Client: A helical leucine, ringed by nanobody side chains in the starting model, marks this site on a glutaredoxin family protein from Bacillaceae.

The target is: MKEIMFYTRTQCPLCLKAKEALLIVQRDMQVSIKEIDIHSSDQLVERFGLMIPVVEYEGKVLQYGQIDPLKLQNQLK

The starting nanobody is: EVQLVESGGGLVEAGGSLRLSCVASGLDVRTHILAWFRQVPGQEREFVSHILPRSGSTYYADSVKGRFTISRDNAKNAMYLQMNELKPDDTAVYYCAAKELIDEGGYIIPLGLFWGQGTQVTVSS

Predicted starting complex, target first:
């Protein structure tokens, strides 16, 4: 099963929209989502600050900011 | 060397307007995420608005939507924040920020994160 890394923070409306997009992807694909708050690590804030929400797979950032579930399904195939 | 310099802050009465500017050097505003944040002492920096590279798509915090407008001027290598219908709750130090990214083979590589020194906006009642 493919594991998608989902980098977020609290009080983030775009992150809520991104979560909805990831749930759409899960309806059509067998994927798991690991949700990580970037404020859990200074390194994550440095790497992904201003970009959140971020969707990463196998160490590569696929999308950020506004997440398109149809595009994401194609990137994961 | 990357520098981001904010200007345009000041004191304004509630209901008034201000336009903040952020002039960049050492980077190209067309290829960076550009954002405004604000901070009240003792609080975390609060997202205000951003404009994405390439597409130019904009996004606003709910607290400012409809009152603030972010824009980019590629010729001046600058971005702006037009602030209308200002409220006392908008009082803060406003920071511009830029996030460097590159697109390599369909993947995004996050690189440098840069901040300006901030400009004070004070809204009196």
């Amino acid at each position: 099963m493919k594991e998608i890394m989902f980098y977020t923070r609290t009080q983030c409306p775009l992150c809520l929209k991104a979560k909805e997009a990831l749930l759409i992807v899960q309806r059509d694909m067998q994927v798991s989502i690991k949700e990580i708050d970037i404020h859990s690590s200074d390194q994550l804030v440095e790497r992904f600050g201003l970009m959140i929400p971020v969707v990463e797979y196998e160490g590569k950032v696929l999308q950020y900011g506004q997440i398109d579930p149809l595009k994401l399904q194609n990137q994961l195939k | 060397e990357v520098q981001l310099v904010e200007s345009g802050g000041g004191l304004v009465e509630a209901g008034g307007s201000l336009r903040l500017s952020c002039v960049a050097s050492g980077l190209d505003v067309r290829t960076h995420i550009l954002a405004w944040f604000r901070q009240v002492p003792g609080q975390e920096r609060e997202f205000v608005s951003h404009i994405l590279p390439r597409s130019g798509s904009t996004y606003y915090a709910d607290s400012v939507k409809g009152r603030f407008t972010i824009s980019r001027d590629n010729a001046k290598n600058a971005m702006y924040l037009q602030m209308n219908e200002l409220k006392p709750d908008d009082t803060a130090v406003y920071y511009c920020a830029a996030k460097e990214l590159i697109d390599e083979g369909g993947y995004i590589i996050p690189l440098g994160l840069f901040w300006g020194q901030g400009t004070q906006v004070t809204v009196s009642s």

How do they meet?

Consultant: The structures and every effect on binding come from computational prediction, not measurement. Numbering runs sequentially along each chain. That leucine is target L50, surrounded by binder I33, A35, F37, A97, K99, L113 and W115. Binder I33 and L101 also cover target M51 and Y64, while I108 in CDR3 makes a backbone hydrogen bond with the target strand at V61. Each trial is compared with the parent, the best design so far.

Client: What comes of H50R in CDR2 with I108T in CDR3?

Consultant: The pair scores far below the parent. Binder H50 originally grazes target L14, and I108 rests against target V61 and Y64. The variant cannot be placed reliably, so its contacts are unknown.

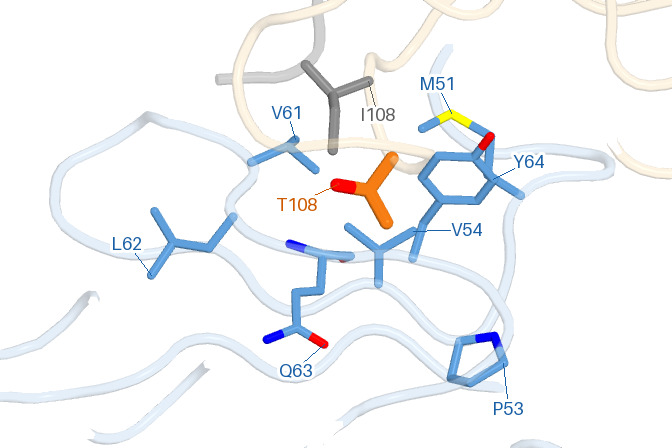
I108T overlaid on the parent's pose, with the old side chain gray, the new one orange and target residues, including V61 and Y64, blue. Dashes in these pictures mark polar contacts in a single prediction; the text counts only contacts that most of the models share.

Client: And H50R with L101I in CDR3?

Consultant: The calculation strongly disfavors it. Isoleucine branches closer to the backbone than leucine, which could alter the fit against target M51 and Y64, but there is no dependable pose to check.

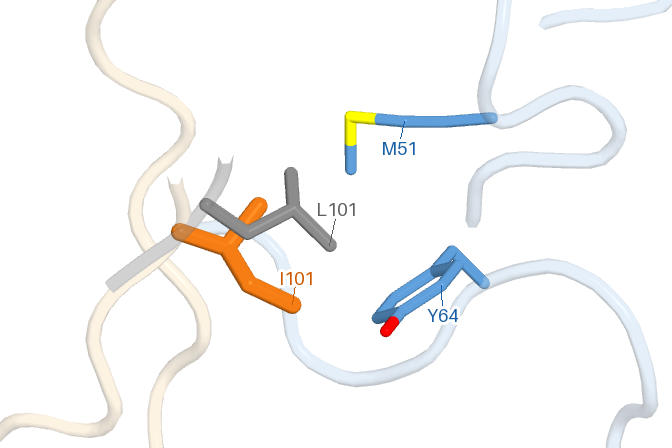
L101I beside target M51 and Y64.

Client: What does H50R do alone?

Consultant: It also scores far below the parent, with no clear binding geometry. This parent apparently cannot accommodate the long, charged arginine. That substitution could account for both earlier losses, so they say little about I108T or L101I.

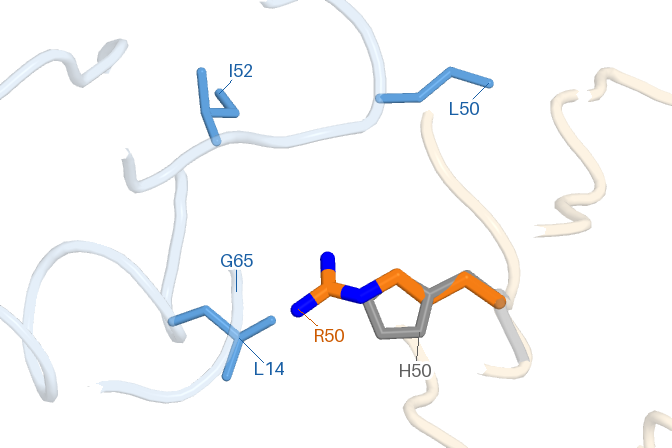
H50R overlaid on the parent's pose near target L14, L50, I52 and G65.

Client: How about L113P in CDR3?

Consultant: It is heavily disfavored. Binder L113 lies against target L50, and the proline variant has no trustworthy placement. Proline reaches less far and restricts the backbone, so it may disturb both packing and loop shape.

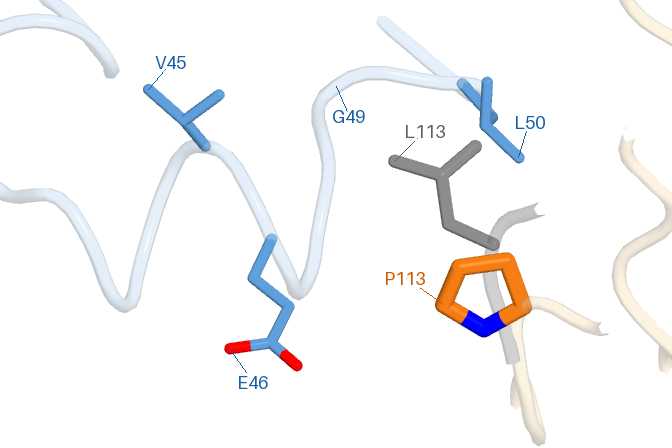
L113P near target E46, G49 and L50.

Client: What about L101V and G112D, both in CDR3?

Consultant: Together they score far below the parent, and the pose becomes uncertain. Valine shortens a side chain covering target M51 and Y64. Binder G112 has no stable contact, but aspartate adds charge and limits flexibility. Either could be responsible.

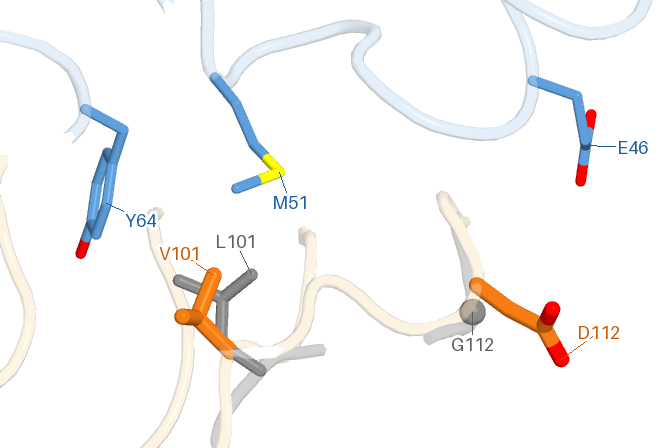
L101V and G112D overlaid on the parent's pose, with target E46, M51 and Y64.

Client: How does P53K in CDR2 fare with L113V?

Consultant: This trial lands far below the parent. Binder P53 only brushes target Y64, though it may shape its loop, and valine might reach target L50 less well than leucine. Without a reliable pose, both ideas remain conjecture.

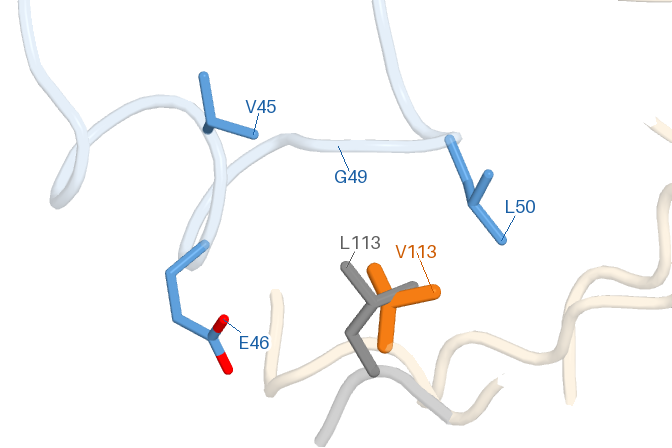
L113V overlaid on the parent's pose near target E46 and L50.

Client: And I33Q in CDR1 with Y107R in CDR3?

Consultant: The calculation sharply disfavors them. In the parent, I33 touches target L50, M51 and Y64, while Y107 lies on target K60 and L62. More polar replacements plausibly suit this packing poorly, but the variant gives no credible arrangement to inspect.

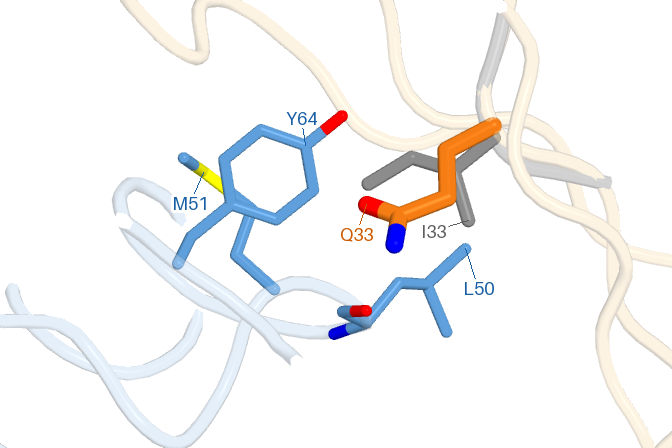
I33Q overlaid on the parent's pose among target L50, M51 and Y64.

Client: What happens with L52E and S57N in CDR2?

Consultant: They score above the parent, and both are carried forward. Binder L52 hardly reaches target Y64, whereas E52 hydrogen-bonds to it; a carboxylate is a natural partner for a tyrosine hydroxyl. Binder P110 also gains contact with target V61. Neither serine nor asparagine at 57 holds a steady contact, so E52 looks the likelier cause, though this trial does not separate them.

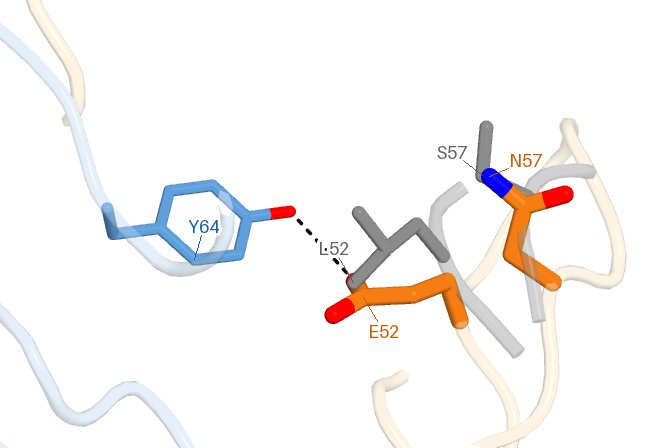
L52E and S57N with target Y64.

Client: What about Y59P in CDR2 with P110A in CDR3?

Consultant: That scores below the new parent. There, binder Y59 lies against target Q66 and hydrogen-bonds to it, while proline merely grazes target L14. Binder P110 contacts target R47, F48, M51 and V61, and alanine keeps only M51. Either loss could matter.

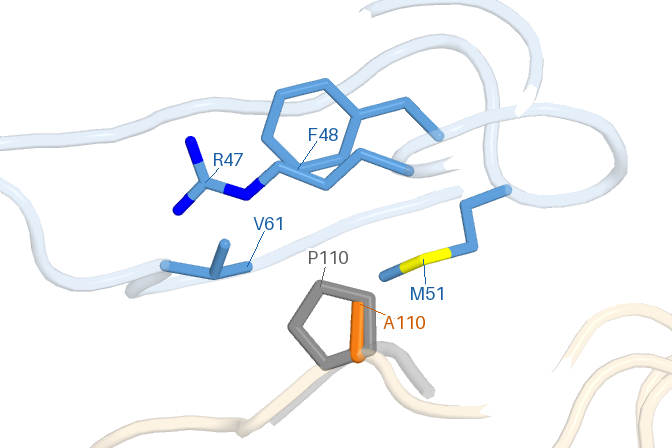
P110A with target R47, F48, M51 and V61.

Client: How does I108T do by itself?

Consultant: It is disfavored. Threonine keeps the backbone bond to target V61 and the packing against V61 and Y64, but loses target Q63. The smaller, more polar side chain may cover the strand less fully.

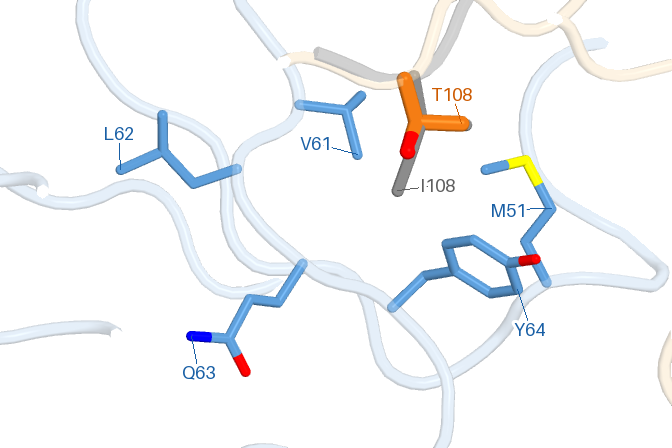
I108T beside target V61, Q63 and Y64.

Client: And H50R on the parent carrying E52 and N57?

Consultant: Here the calculation favors it, and it joins the parent. Histidine barely reaches target L50. Arginine hydrogen-bonds to the backbone of target L50 and I52 and lies against L50 and M51, while binder N57 gains a hydrogen bond to target Q66. Arginine's long stem suits hydrophobic neighbors, and its tip can donate to backbone carbonyls. Since it scores far below the parent without L52E and S57N, its benefit depends on one or both. Perhaps E52 balances its charge or steadies the loop.

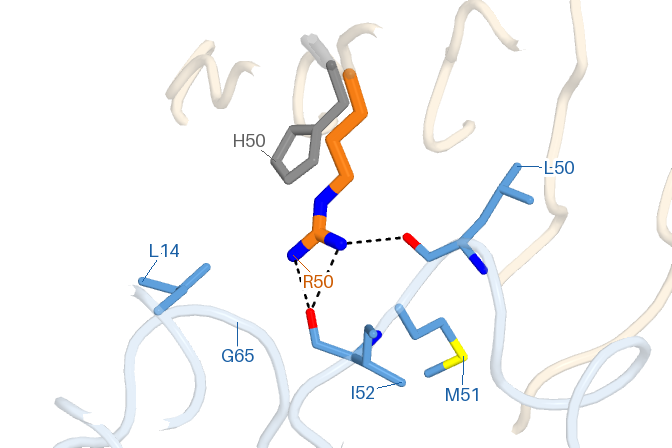
H50R with target L50, M51 and I52.

Client: What does I108T do with R50 present?

Consultant: It scores about level with the parent, which stays. Contact with target Q63 disappears again, as does the bond from binder E52 to target Y64. The contacts do not explain why this carries no clear cost.

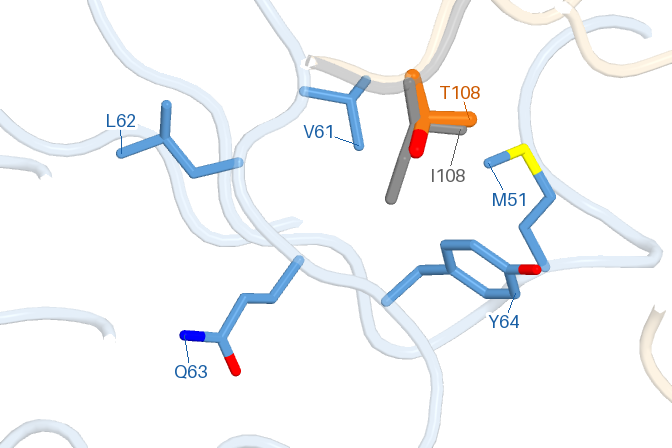
I108T near target M51, V61, Q63 and Y64.

Client: Suppose R50H is combined with E52N?

Consultant: The result is far below the parent. Histidine touches target L50 but lacks arginine's backbone bonds, and the shorter, neutral N52 only skims target Y64 and G65. Binder N57 loses its bond to target Q66 as well. New packing, including binder F47 on target L50 and binder R54 on target Y64, apparently cannot compensate.

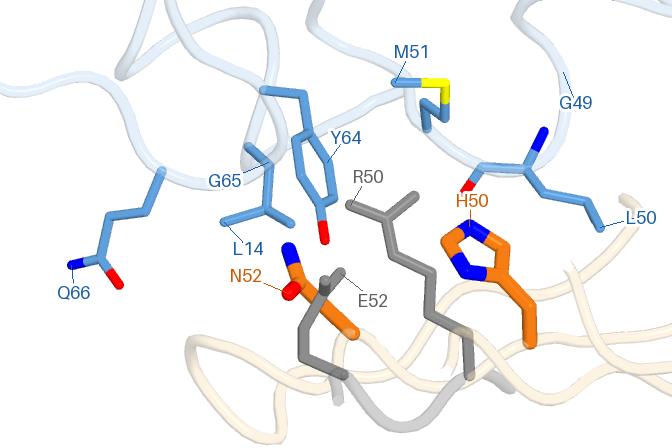
R50H and E52N with target L50, M51, Y64, G65 and Q66.

Client: How about H32Y in CDR1 with D103E in CDR3?

Consultant: The pair is favored, and both substitutions are kept. Neither position has a steady target contact before or after, so contacts do not explain the gain. An effect on loop conformation is possible, from either substitution.

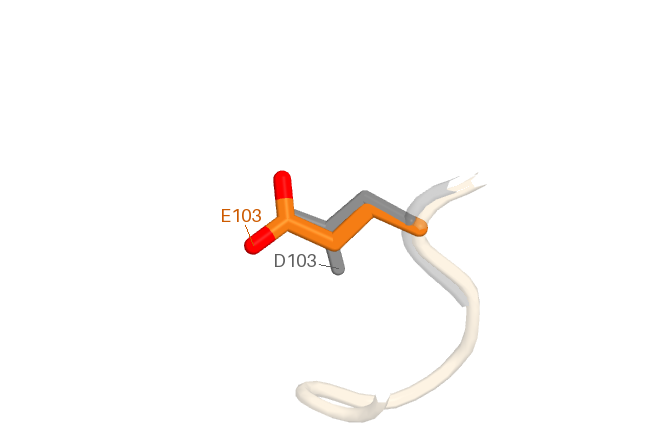
D103E, with no target residue close enough to be drawn.

Client: What comes of K99I and Y107F in CDR3?

Consultant: They score far below the parent. Isoleucine still touches target L50 and M51 but cannot make lysine's hydrogen bond to the backbone of target R47. Binder I33 also loses target L50 and M51, and P110 loses target R47. Phenylalanine keeps tyrosine's contacts with target K60 and L62, so suspicion falls on K99I, without proof.

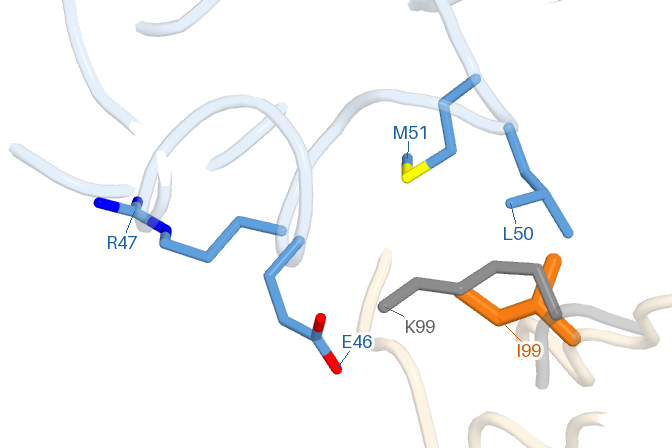
K99I with target E46, R47, L50 and M51.

Client: And Y107I with I108D?

Consultant: The calculation disfavors that combination. Isoleucine at 107 keeps target K60 but loses L62. Aspartate at 108 retains the backbone bond yet loses target Q63, and the bond from binder E52 to target Y64 goes too, although binder K99 gains packing with target R47. The missing ring or a charge beside target V61 could be the cost.

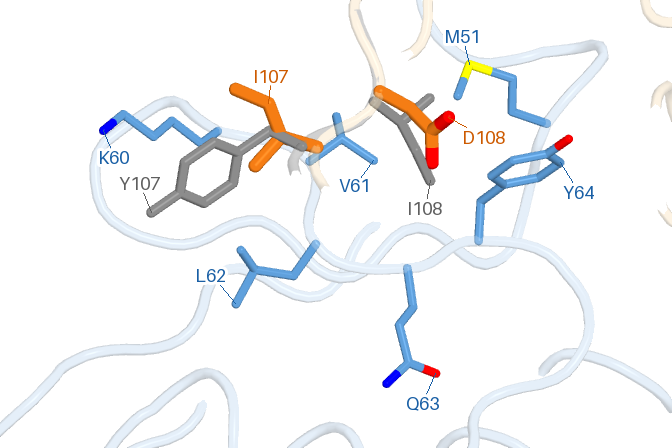
Y107I and I108D along target K60, V61, L62, Q63 and Y64.

Client: What about R50K with K99Y?

Consultant: It is strongly disfavored, leaving no reliable pose. Both original side chains hydrogen-bond to target backbone and flank target L50 and M51. Lysine at 50 keeps the charge without arginine's forked donor group, and tyrosine at 99 replaces a flexible amine with a bulky ring. Either might disrupt that arrangement.

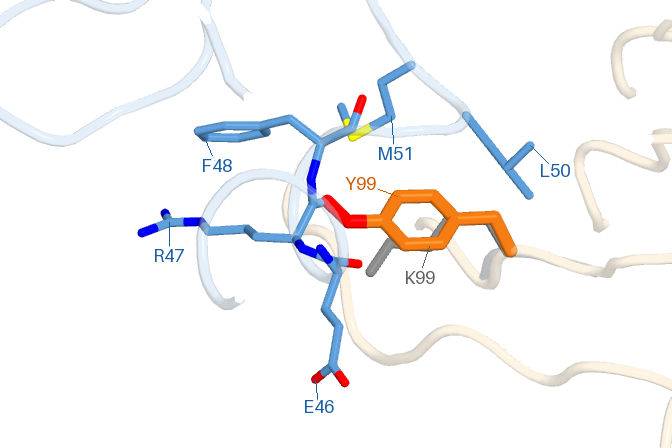
K99Y near target R47, F48, L50 and M51.

Client: How does I108T fare now that the parent has Y32 and E103?

Consultant: It scores about the same and is not adopted. The backbone bond to target V61 persists. Threonine loses target Q63, binder E52 loses its bond to target Y64, and P110 loses target V61, so those contacts seem dispensable in this setting.

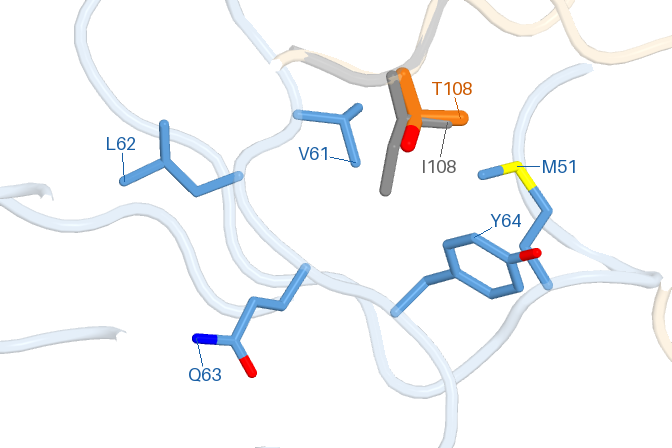
I108T alongside target V61, L62, Q63 and Y64.

Client: Which design is best overall?

Consultant: The one carrying H32Y, H50R, L52E, S57N and D103E. It scores far above the start, and its interface is predicted with moderate confidence.

Its sequence is: EVQLVESGGGLVEAGGSLRLSCVASGLDVRTYILAWFRQVPGQEREFVSRIEPRSGNTYYADSVKGRFTISRDNAKNAMYLQMNELKPDDTAVYYCAAKELIEEGGYIIPLGLFWGQGTQVTVSS

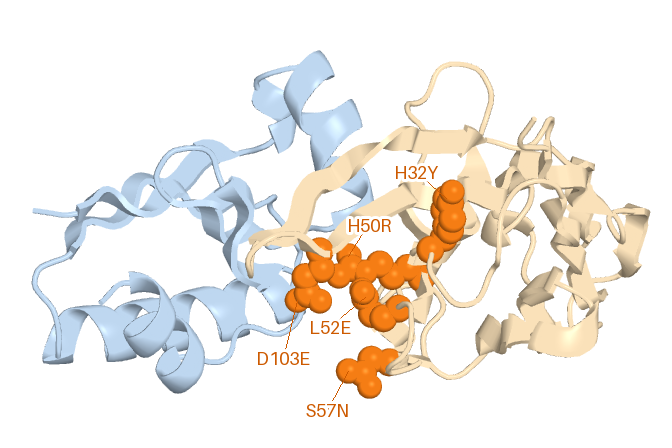
The whole final complex, with the target pale blue, the binder pale orange and side chains that differ from the start as orange spheres.

Client: So what does this target want from a binder?

Consultant: The predictions favor hydrophobic cover over target L50, M51 and Y64, supplied by binder I33, A35, F37, A97, L101, P110 and L113. Beside it they favor long donors that reach target backbone: lysine at 99 and arginine at 50, the latter favored only once E52 and N57 are present. Those two offer polar partners to target Y64 and Q66.

Along the target strand, an aromatic ring at binder 107 keeps contact with target K60 and L62. Position 108 bonds through its backbone, with isoleucine the safer side chain and threonine tolerated once R50 is present.

The calculation disfavors proline at 113 and combinations that shrink the hydrophobic contacts, make them polar or replace the donors at 50 and 99. Most of that evidence comes from paired substitutions, and the same substitution can score very differently in another parent.